Designing a minibinder against flagellum biosynthesis repressor protein FlbT

The surface of FlbT that this binder covers is a largely hydrophobic patch, formed by helices and their adjoining loops. The 93-residue starting design meets it mainly with side chains from four strands. All structures here are computed, and each reported effect comes from a calculated assessment of the interface, not from a measurement.

Target sequence: MALKLTLKPDEKIIVNGCEMRNSSRRHVMIIESHADVVRGHDLLDEGDAATPVSRVYYLIQCVLVRANLRDKLVPVIQKDLATLATIFGGSNLSQIFEAASFVSLSDYYKALRALRPVMRYEAELLTFKVGQAVRDDFDMPAPPAAAPAVSEYAR

Starting binder: MSEEERLMRIYPDWAIEVAIDALKKNGLFKPEDKLYYAKLESVEITDEGLSFRARVAVIKGKGLYVYDVEIILFPDGKKSVRLVSSKEFKLGQ

A model of the two together, with the target as the first chain:
Amino acid sequence: MALKLTLKPDEKIIVNGCEMRNSSRRHVMIIESHADVVRGHDLLDEGDAATPVSRVYYLIQCVLVRANLRDKLVPVIQKDLATLATIFGGSNLSQIFEAASFVSLSDYYKALRALRPVMRYEAELLTFKVGQAVRDDFDMPAPPAAAPAVSEYAR
Amino acid sequence: MSEEERLMRIYPDWAIEVAIDALKKNGLFKPEDKLYYAKLESVEITDEGLSFRARVAVIKGKGLYVYDVEIILFPDGKKSVRLVSSKEFKLGQ
Repeated sequence: MALKLTLKPDEKIIVNGCEMRNSSRRHVMIIESHADVVRGHDLLDEGDAATPVSRVYYLIQCVLVRANLRDKLVPVIQKDLATLATIFGGSNLSQIFEAASFVSLSDYYKALRALRPVMRYEAELLTFKVGQAVRDDFDMPAPPAAAPAVSEYAR
Repeated sequence: MSEEERLMRIYPDWAIEVAIDALKKNGLFKPEDKLYYAKLESVEITDEGLSFRARVAVIKGKGLYVYDVEIILFPDGKKSVRLVSSKEFKLGQ
């Protein structure tokens, strides 16, 4: 079956490793045969790859689009995935191993897909908001008082 | 470009170092722990001086501790450092 894509103005996508950007207005595209598509909301810009998992994701995204970077970046990607595998456990660990396997097979699309849940989990850990979300963690162990302390913590 | 945006470009390395040093001095970042992430999240000009918010994540055994640290830089060049919040996450969930 054909894949119908409704593209937002200026939306970036990757189709079978080809990076594309929609024009200034909405378009509908029909892809008639099989294609590996990465939608704009699953793409990172370089500036957004600030966390360890997102950095690896971005590197894999780079080699998906530019095959000439593979020899330089794939060893880095595999080293970074191995480091992440010493840190995460459970389903995240399984997904990291899956991503590493797909990188070894040069299936960078599936490697990205395997890492998305890990990246989402990492973002939840690292981006909680101060002042509005502190009470959500009121059972967290309080660290020793920092110098200087203000007693604003919800504990 | 706002003044806060300019300050965000000047101060990140300093603010991150100050935050990590405060965590170390308070026993929250020990020699066996590993730095996972550190970022200057914002700077704000206040009546007291410059207020920096840094987020630092530290691996402690099987857990990840995410700290929000406030640094106030006073006009006289002195600073104060405050732990705003912390949260522990298990890195297998």

At the start, binder Y36, Y37 and I59 cover the region around target T51, P52 and I87. Binder R55, L64, V66, K87 and F89 gather along target L125 to F128, and binder L91 meets target I87 to G89.

1. Problem: Briefly, what does K87->L do to predicted binding? Solution: It impairs it. Binder K87 lies against target F128, and with leucine the binder cannot be placed reliably. Lysine's long, flexible chain may suit this spot better than a shorter, branched one. The starting design stays.

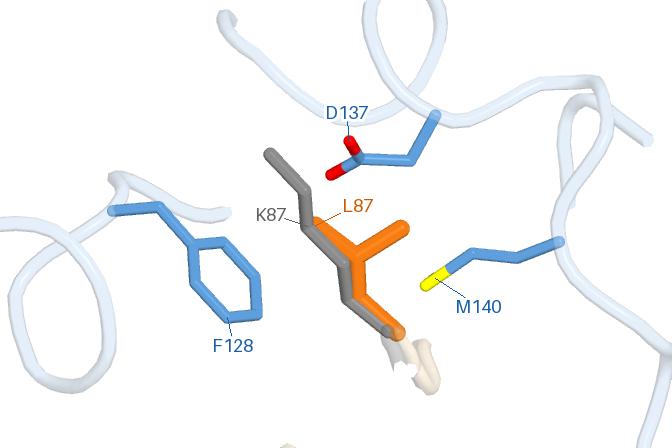
K87->L laid onto the earlier pose, with the old side chain gray, the new one orange, and target F128, D137 and M140 blue. Here and below, any dashes link polar atoms that lie close in one sampled model; some don't hold up in repeat predictions, and the text doesn't count them.

2. Problem: Does Y37->L/A57->V/D68->Y/E88->R make this a better binder? Solution: No, a far worse one is predicted. Binder Y37 rests on target T51 and L126, while the other three make little or no contact. No dependable complex emerges. Losing the aromatic ring is a plausible cause, but no mutation is isolated.

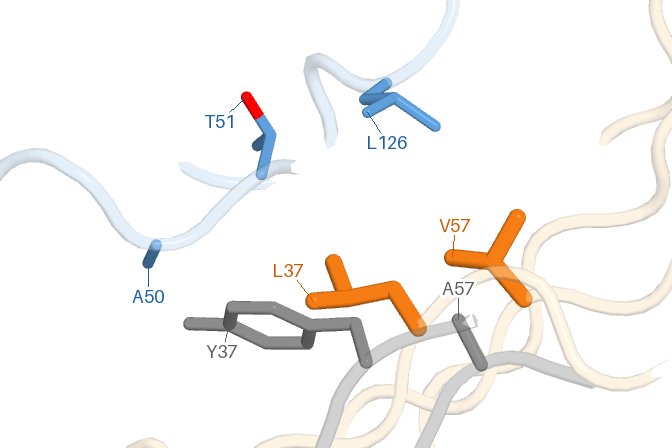
Y37->L and A57->V beside target A50, T51 and L126.

3. Problem: Would the V81->A variant outcompete the best design so far for the target? Solution: Plausibly not; they look evenly matched in prediction. On binder strand 4, V81 has no lasting contact, whereas alanine touches target F138 and M140 and forms a backbone hydrogen bond with F138. These contacts bring no clear benefit, and the variant is set aside.

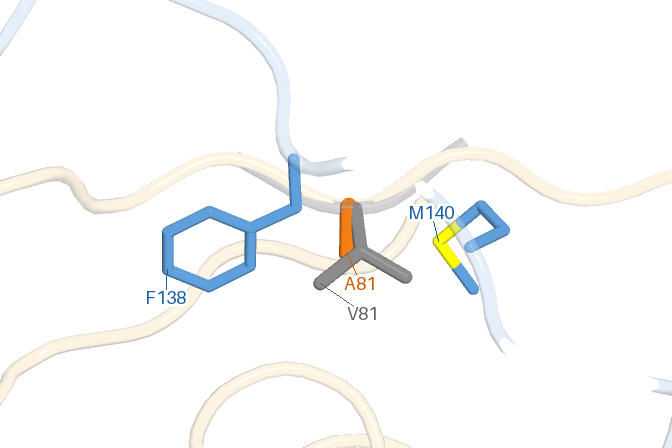
V81->A with target F138 and M140, the old binder laid onto the new pose.

4. Problem: Does D21->N leave binding better or worse than in the best design so far? Solution: Neither; predicted binding looks about equal. This removes a charge from binder helix 1, where neither side chain holds on to the target. The binder moves, bringing its L23 against target F138, but the starting design remains the reference.

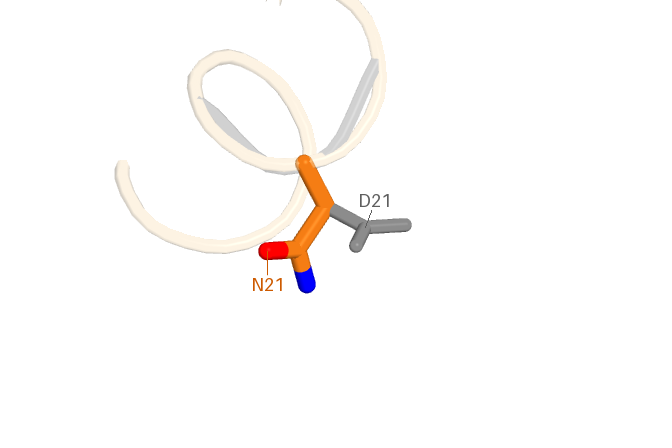
D21->N, the old binder laid onto the new pose, with no target residue close enough to draw.

5. Problem: Briefly, how does Y36->S/K87->R/L91->V/G92->E affect binding? Solution: It is predicted to impair it greatly. On binder strand 1, Y36 touches target P52, I87, F88 and L126 and hydrogen-bonds to E122, a span serine is probably too small to cover. Binder K87 and L91 also sit at the interface, and the variant's placement is uncertain, so the blame may be shared.

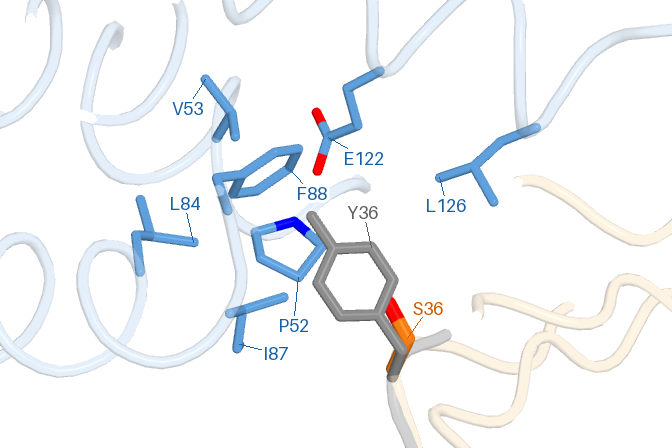
Y36->S laid onto the earlier pose, among target P52, I87, F88, E122 and L126.

6. Problem: Does Y37->W make this a better binder? Solution: Yes, a far better one in prediction. On binder strand 1, tryptophan meets the same target residues as tyrosine, T51 and L126, while the binder settles differently. The partners alone do not explain the gain, though the broader ring may cover them more fully. This variant becomes the best design so far.

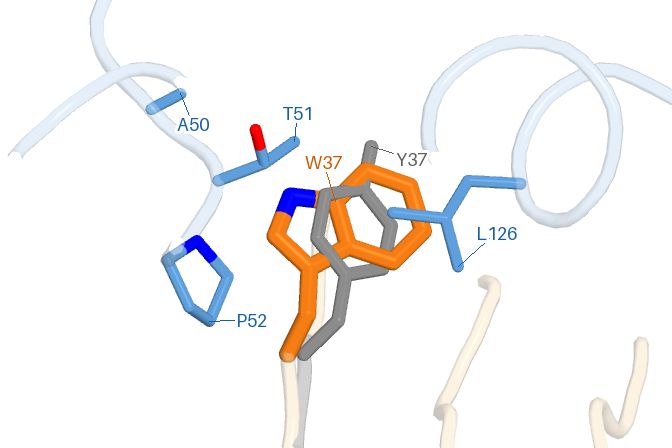
Y37->W with target A50, T51, P52 and L126, the old binder laid onto the new pose.

7. Problem: Would the R55->I variant outcompete the best design so far? Solution: No, it is predicted to lose. From binder strand 2, R55 hydrogen-bonds to the backbone of target L126 and F128 and leans on F128. Isoleucine only grazes L126. The binder moves and its K87 gains hydrogen bonds to the target backbone at L125 and T127, apparently too little compensation.

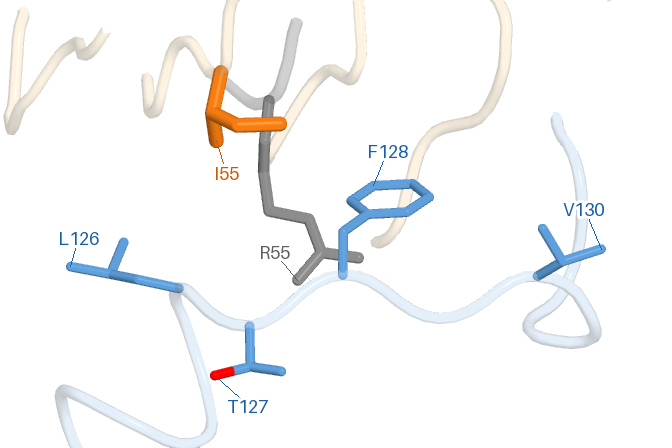
R55->I beside target L126, T127, F128 and V130.

8. Problem: Is binding better or worse with A57->P/V69->Y/L73->I/R82->M? Solution: Much worse, as modelled, with no reliable placement. Of these binder residues, only R82 has a substantial contact, with target D137. Methionine removes a positive charge beside that acid, and proline may disrupt strand 2, but the effects cannot be separated.

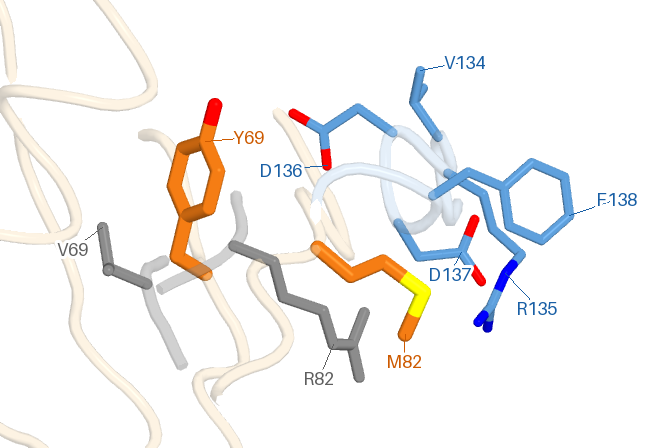
R82->M and V69->Y near target V134 through F138.

9. Problem: In brief, what does F89->I do to binding? Solution: It sharply impairs predicted binding. Binder F89, on strand 4, lies against target L125 and F128, and isoleucine leaves no trustworthy complex. Hydrophobic character alone seems insufficient here; the ring's reach and flat face probably matter.

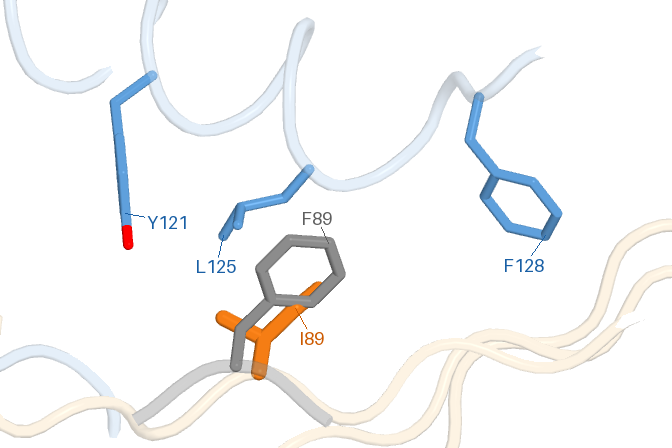
F89->I beside target Y121, L125 and F128.

10. Problem: Does A22->F/V66->F/F74->L/P75->S make a better binder? Solution: No, a much worse one is expected. At binder position 66, phenylalanine adds target L125 and L126 to valine's contact with F128. Meanwhile, binder position 75 loses target Y153 and the binder moves, with its residues 22 and 74 staying off the interface. Crowding at 66 is one possible cause.

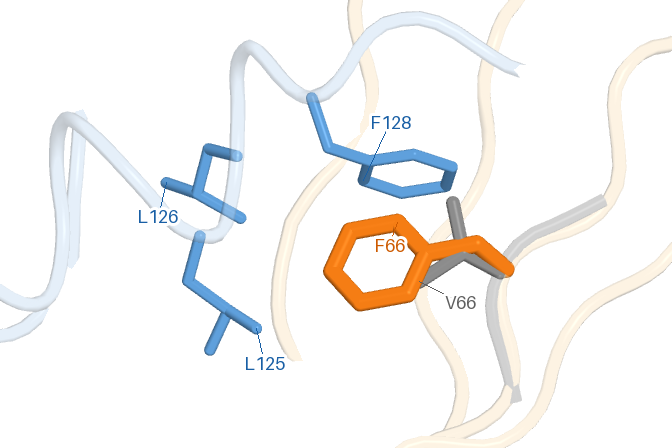
V66->F with target L125, L126 and F128, the old binder laid onto the new pose.

11. Problem: Would the Y11->N variant outcompete the best design so far? Solution: No, it is predicted to lose heavily. Y11, on binder helix 1, only brushes target Y153, and asparagine has no stable partner. The binder repositions, and its Y36 gains target L126. These small contact changes do not explain so large a loss.

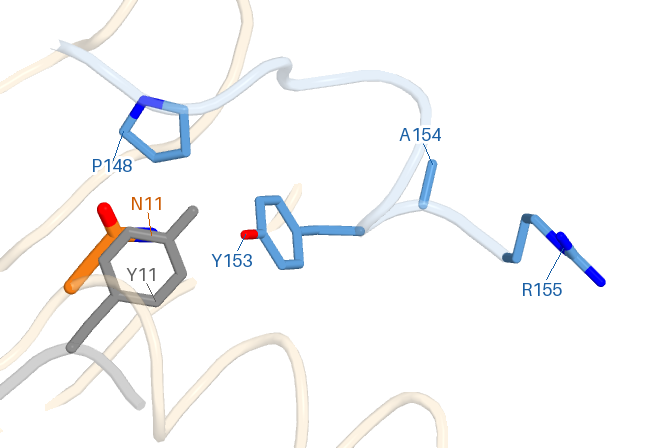
Y11->N near target P148, Y153, A154 and R155.

12. Problem: Does Y36->H leave binding better or worse? Solution: Far worse, by prediction. Binder Y36 sits against target P52 and I87 and hydrogen-bonds to E122; with histidine, the arrangement of the complex is uncertain. The smaller, more polar ring probably cannot both fill the hydrophobic site and reach the glutamate.

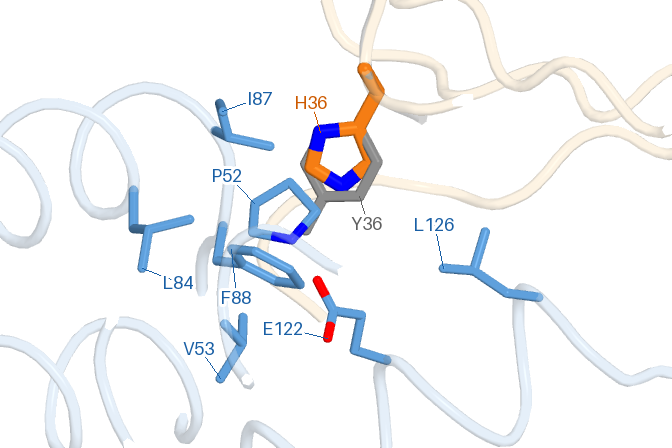
Y36->H laid onto the earlier pose, among target P52, I87, F88 and E122.

13. Problem: Briefly, what does D21->N/G63->S/F74->N/V81->A do to binding? Solution: It improves predicted binding. Binder A81 keeps the backbone hydrogen bond that V81 now makes with target F138, and also nestles against F138 and M140. Binder N21 skims target P141, while binder S63 and N74 have no regular partners. As the binder resettles, its L23 and V69 reach target F138, and its W37 reaches target P52. D21->N and V81->A are each neutral in the starting design, so the gain may depend on the combination, the other two mutations or the presence of W37. All four are carried forward.

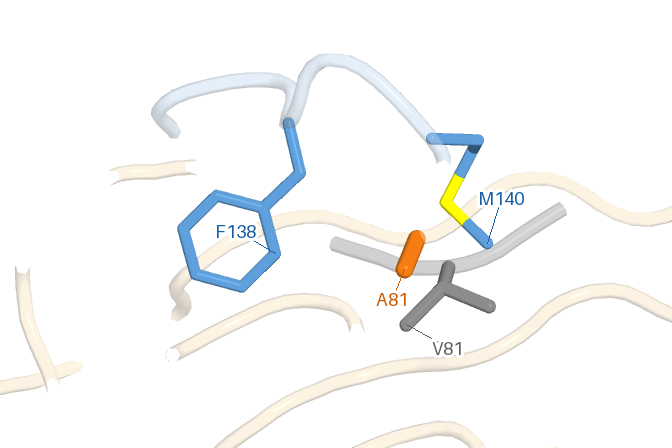
V81->A beside target F138 and M140.

14. Problem: Does R6->E/N26->V/Y36->S/P75->N make this a better binder? Solution: No, a far worse one is computed. Binder position 26 loses target F138 and a hydrogen bond to the D139 backbone, position 36 loses all its partners, including target E122, and position 6 loses its faint contacts. The binder adopts a different pose, with its N75 against target G89 and G90. The losses at 26 and 36 are the likeliest causes.

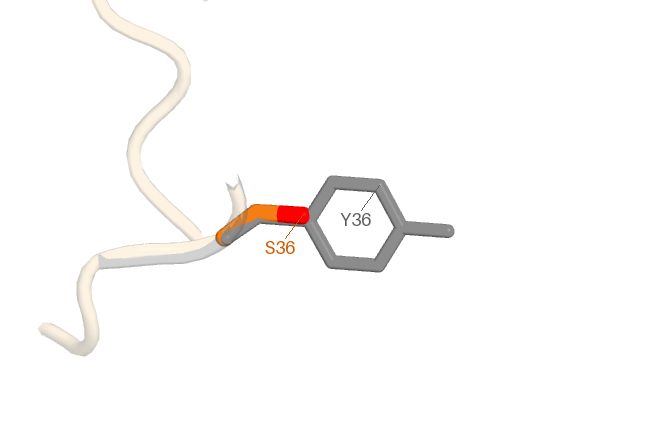
Y36->S, the old binder laid onto the new pose, with no target residue near enough to draw.

15. Problem: Would the V66->F variant outcompete the best design so far? Solution: No, it is expected to lose by a wide margin. On binder strand 3, the ring again reaches target L125 and L126 as well as F128, and binder L91 gains target I87. However, binder Y36, L64 and A81 lose their packing against target E122, L125 and M140, respectively. The added bulk seems to unseat other contacts.

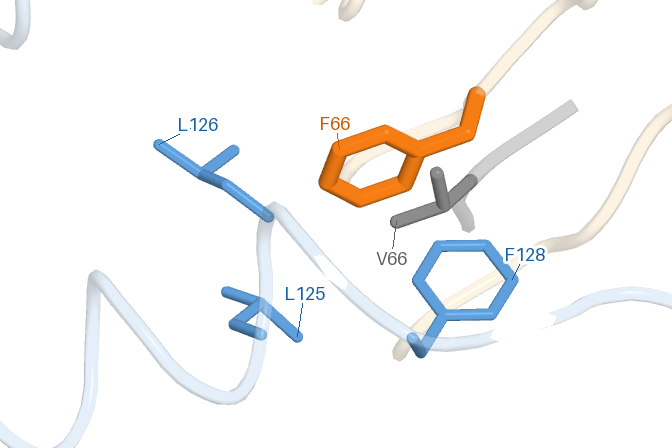
V66->F beside target L125, L126 and F128.

16. Problem: Is binding better or worse with Y11->I/V18->Q/L64->F/P75->M? Solution: Much worse in prediction, with no convincing complex. Binder Y11 now rests on target P148 and hydrogen-bonds to the A149 backbone, while binder L64 meets target L125. The other two make little or no contact. Losing the tyrosine or crowding target L125 could each contribute.

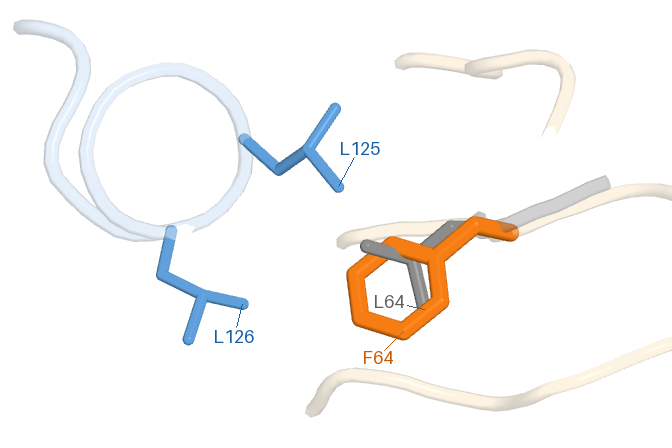
L64->F beside target L125 and L126.

17. Problem: In short, how does R55->F affect binding? Solution: It severely impairs modelled binding. Phenylalanine still touches target F128 but loses the hydrogen bonds to the L126 and F128 backbone. The binder moves: its D68 and L91 gain contacts, but its L28, A81 and F89 lose target F138, M140 and F128, respectively. Together with R55->I, this suggests that packing cannot replace arginine's hydrogen bonds.

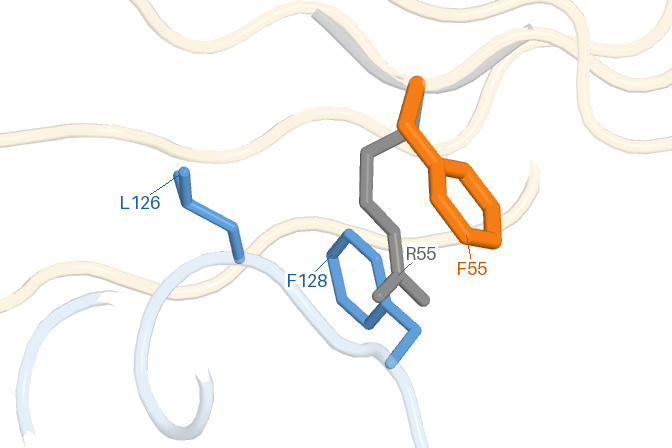
R55->F with target L126 and F128, the old binder laid onto the new pose.

18. Problem: Does N26->H/Y36->W/W37->L/R55->L make a better binder? Solution: No, a far worse one is predicted, and it cannot be positioned reliably. All four replaced residues hydrogen-bond to the target: N26 to the D139 backbone, Y36 to E122, W37 to the A50 backbone, and R55 to the L126 and F128 backbone. Several anchors are probably disturbed at once, so no single mutation can be blamed.

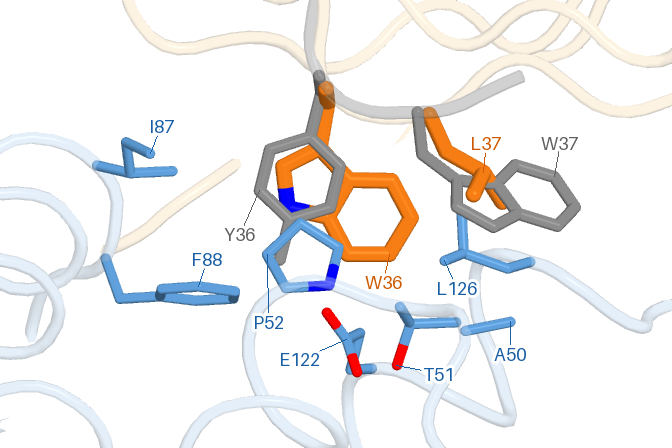
Y36->W and W37->L laid onto the earlier pose, among target A50, T51, P52, I87, E122 and L126.

The best design overall is variant 13, which carries D21->N/Y37->W/G63->S/F74->N/V81->A relative to the start. It is predicted to bind far better than the starting design, and its interface is modelled with confidence.

Final binder: MSEEERLMRIYPDWAIEVAINALKKNGLFKPEDKLYWAKLESVEITDEGLSFRARVAVIKGKSLYVYDVEIILNPDGKKSARLVSSKEFKLGQ

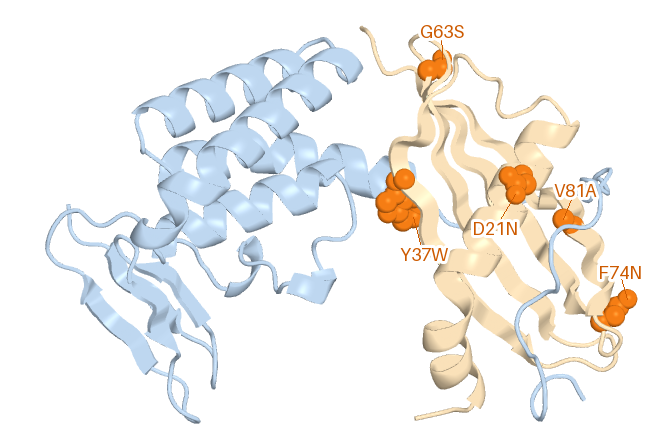
The final complex, with the target pale blue, the binder pale orange, and side chains that differ from the start as orange spheres.

The predictions favor a binder that presents aromatic rings to FlbT's hydrophobic patch and hydrogen-bonds to the polar groups around it. That means tyrosine at binder position 36, among target P52, I87, F88 and E122; tryptophan at 37, over target T51, P52 and L126; and phenylalanine at 89, against target L125 and F128. Around target F128, they also favor arginine at binder position 55 for its bonds to the backbone, a compact valine at 66, and lysine over leucine at 87. Tyrosine is preferred at binder position 11, although the reason is less clear. Binder L23, N26, V69 and a small A81 surround target F138, but none is shown to help on its own.

The predictions argue against shrinking the aromatic residues at binder positions 11, 36 and 89, replacing R55 or K87 with purely hydrophobic side chains, and placing a bulky ring at 66. Extra contacts at one position are a poor guide to predicted binding unless the rest of the interface stays seated.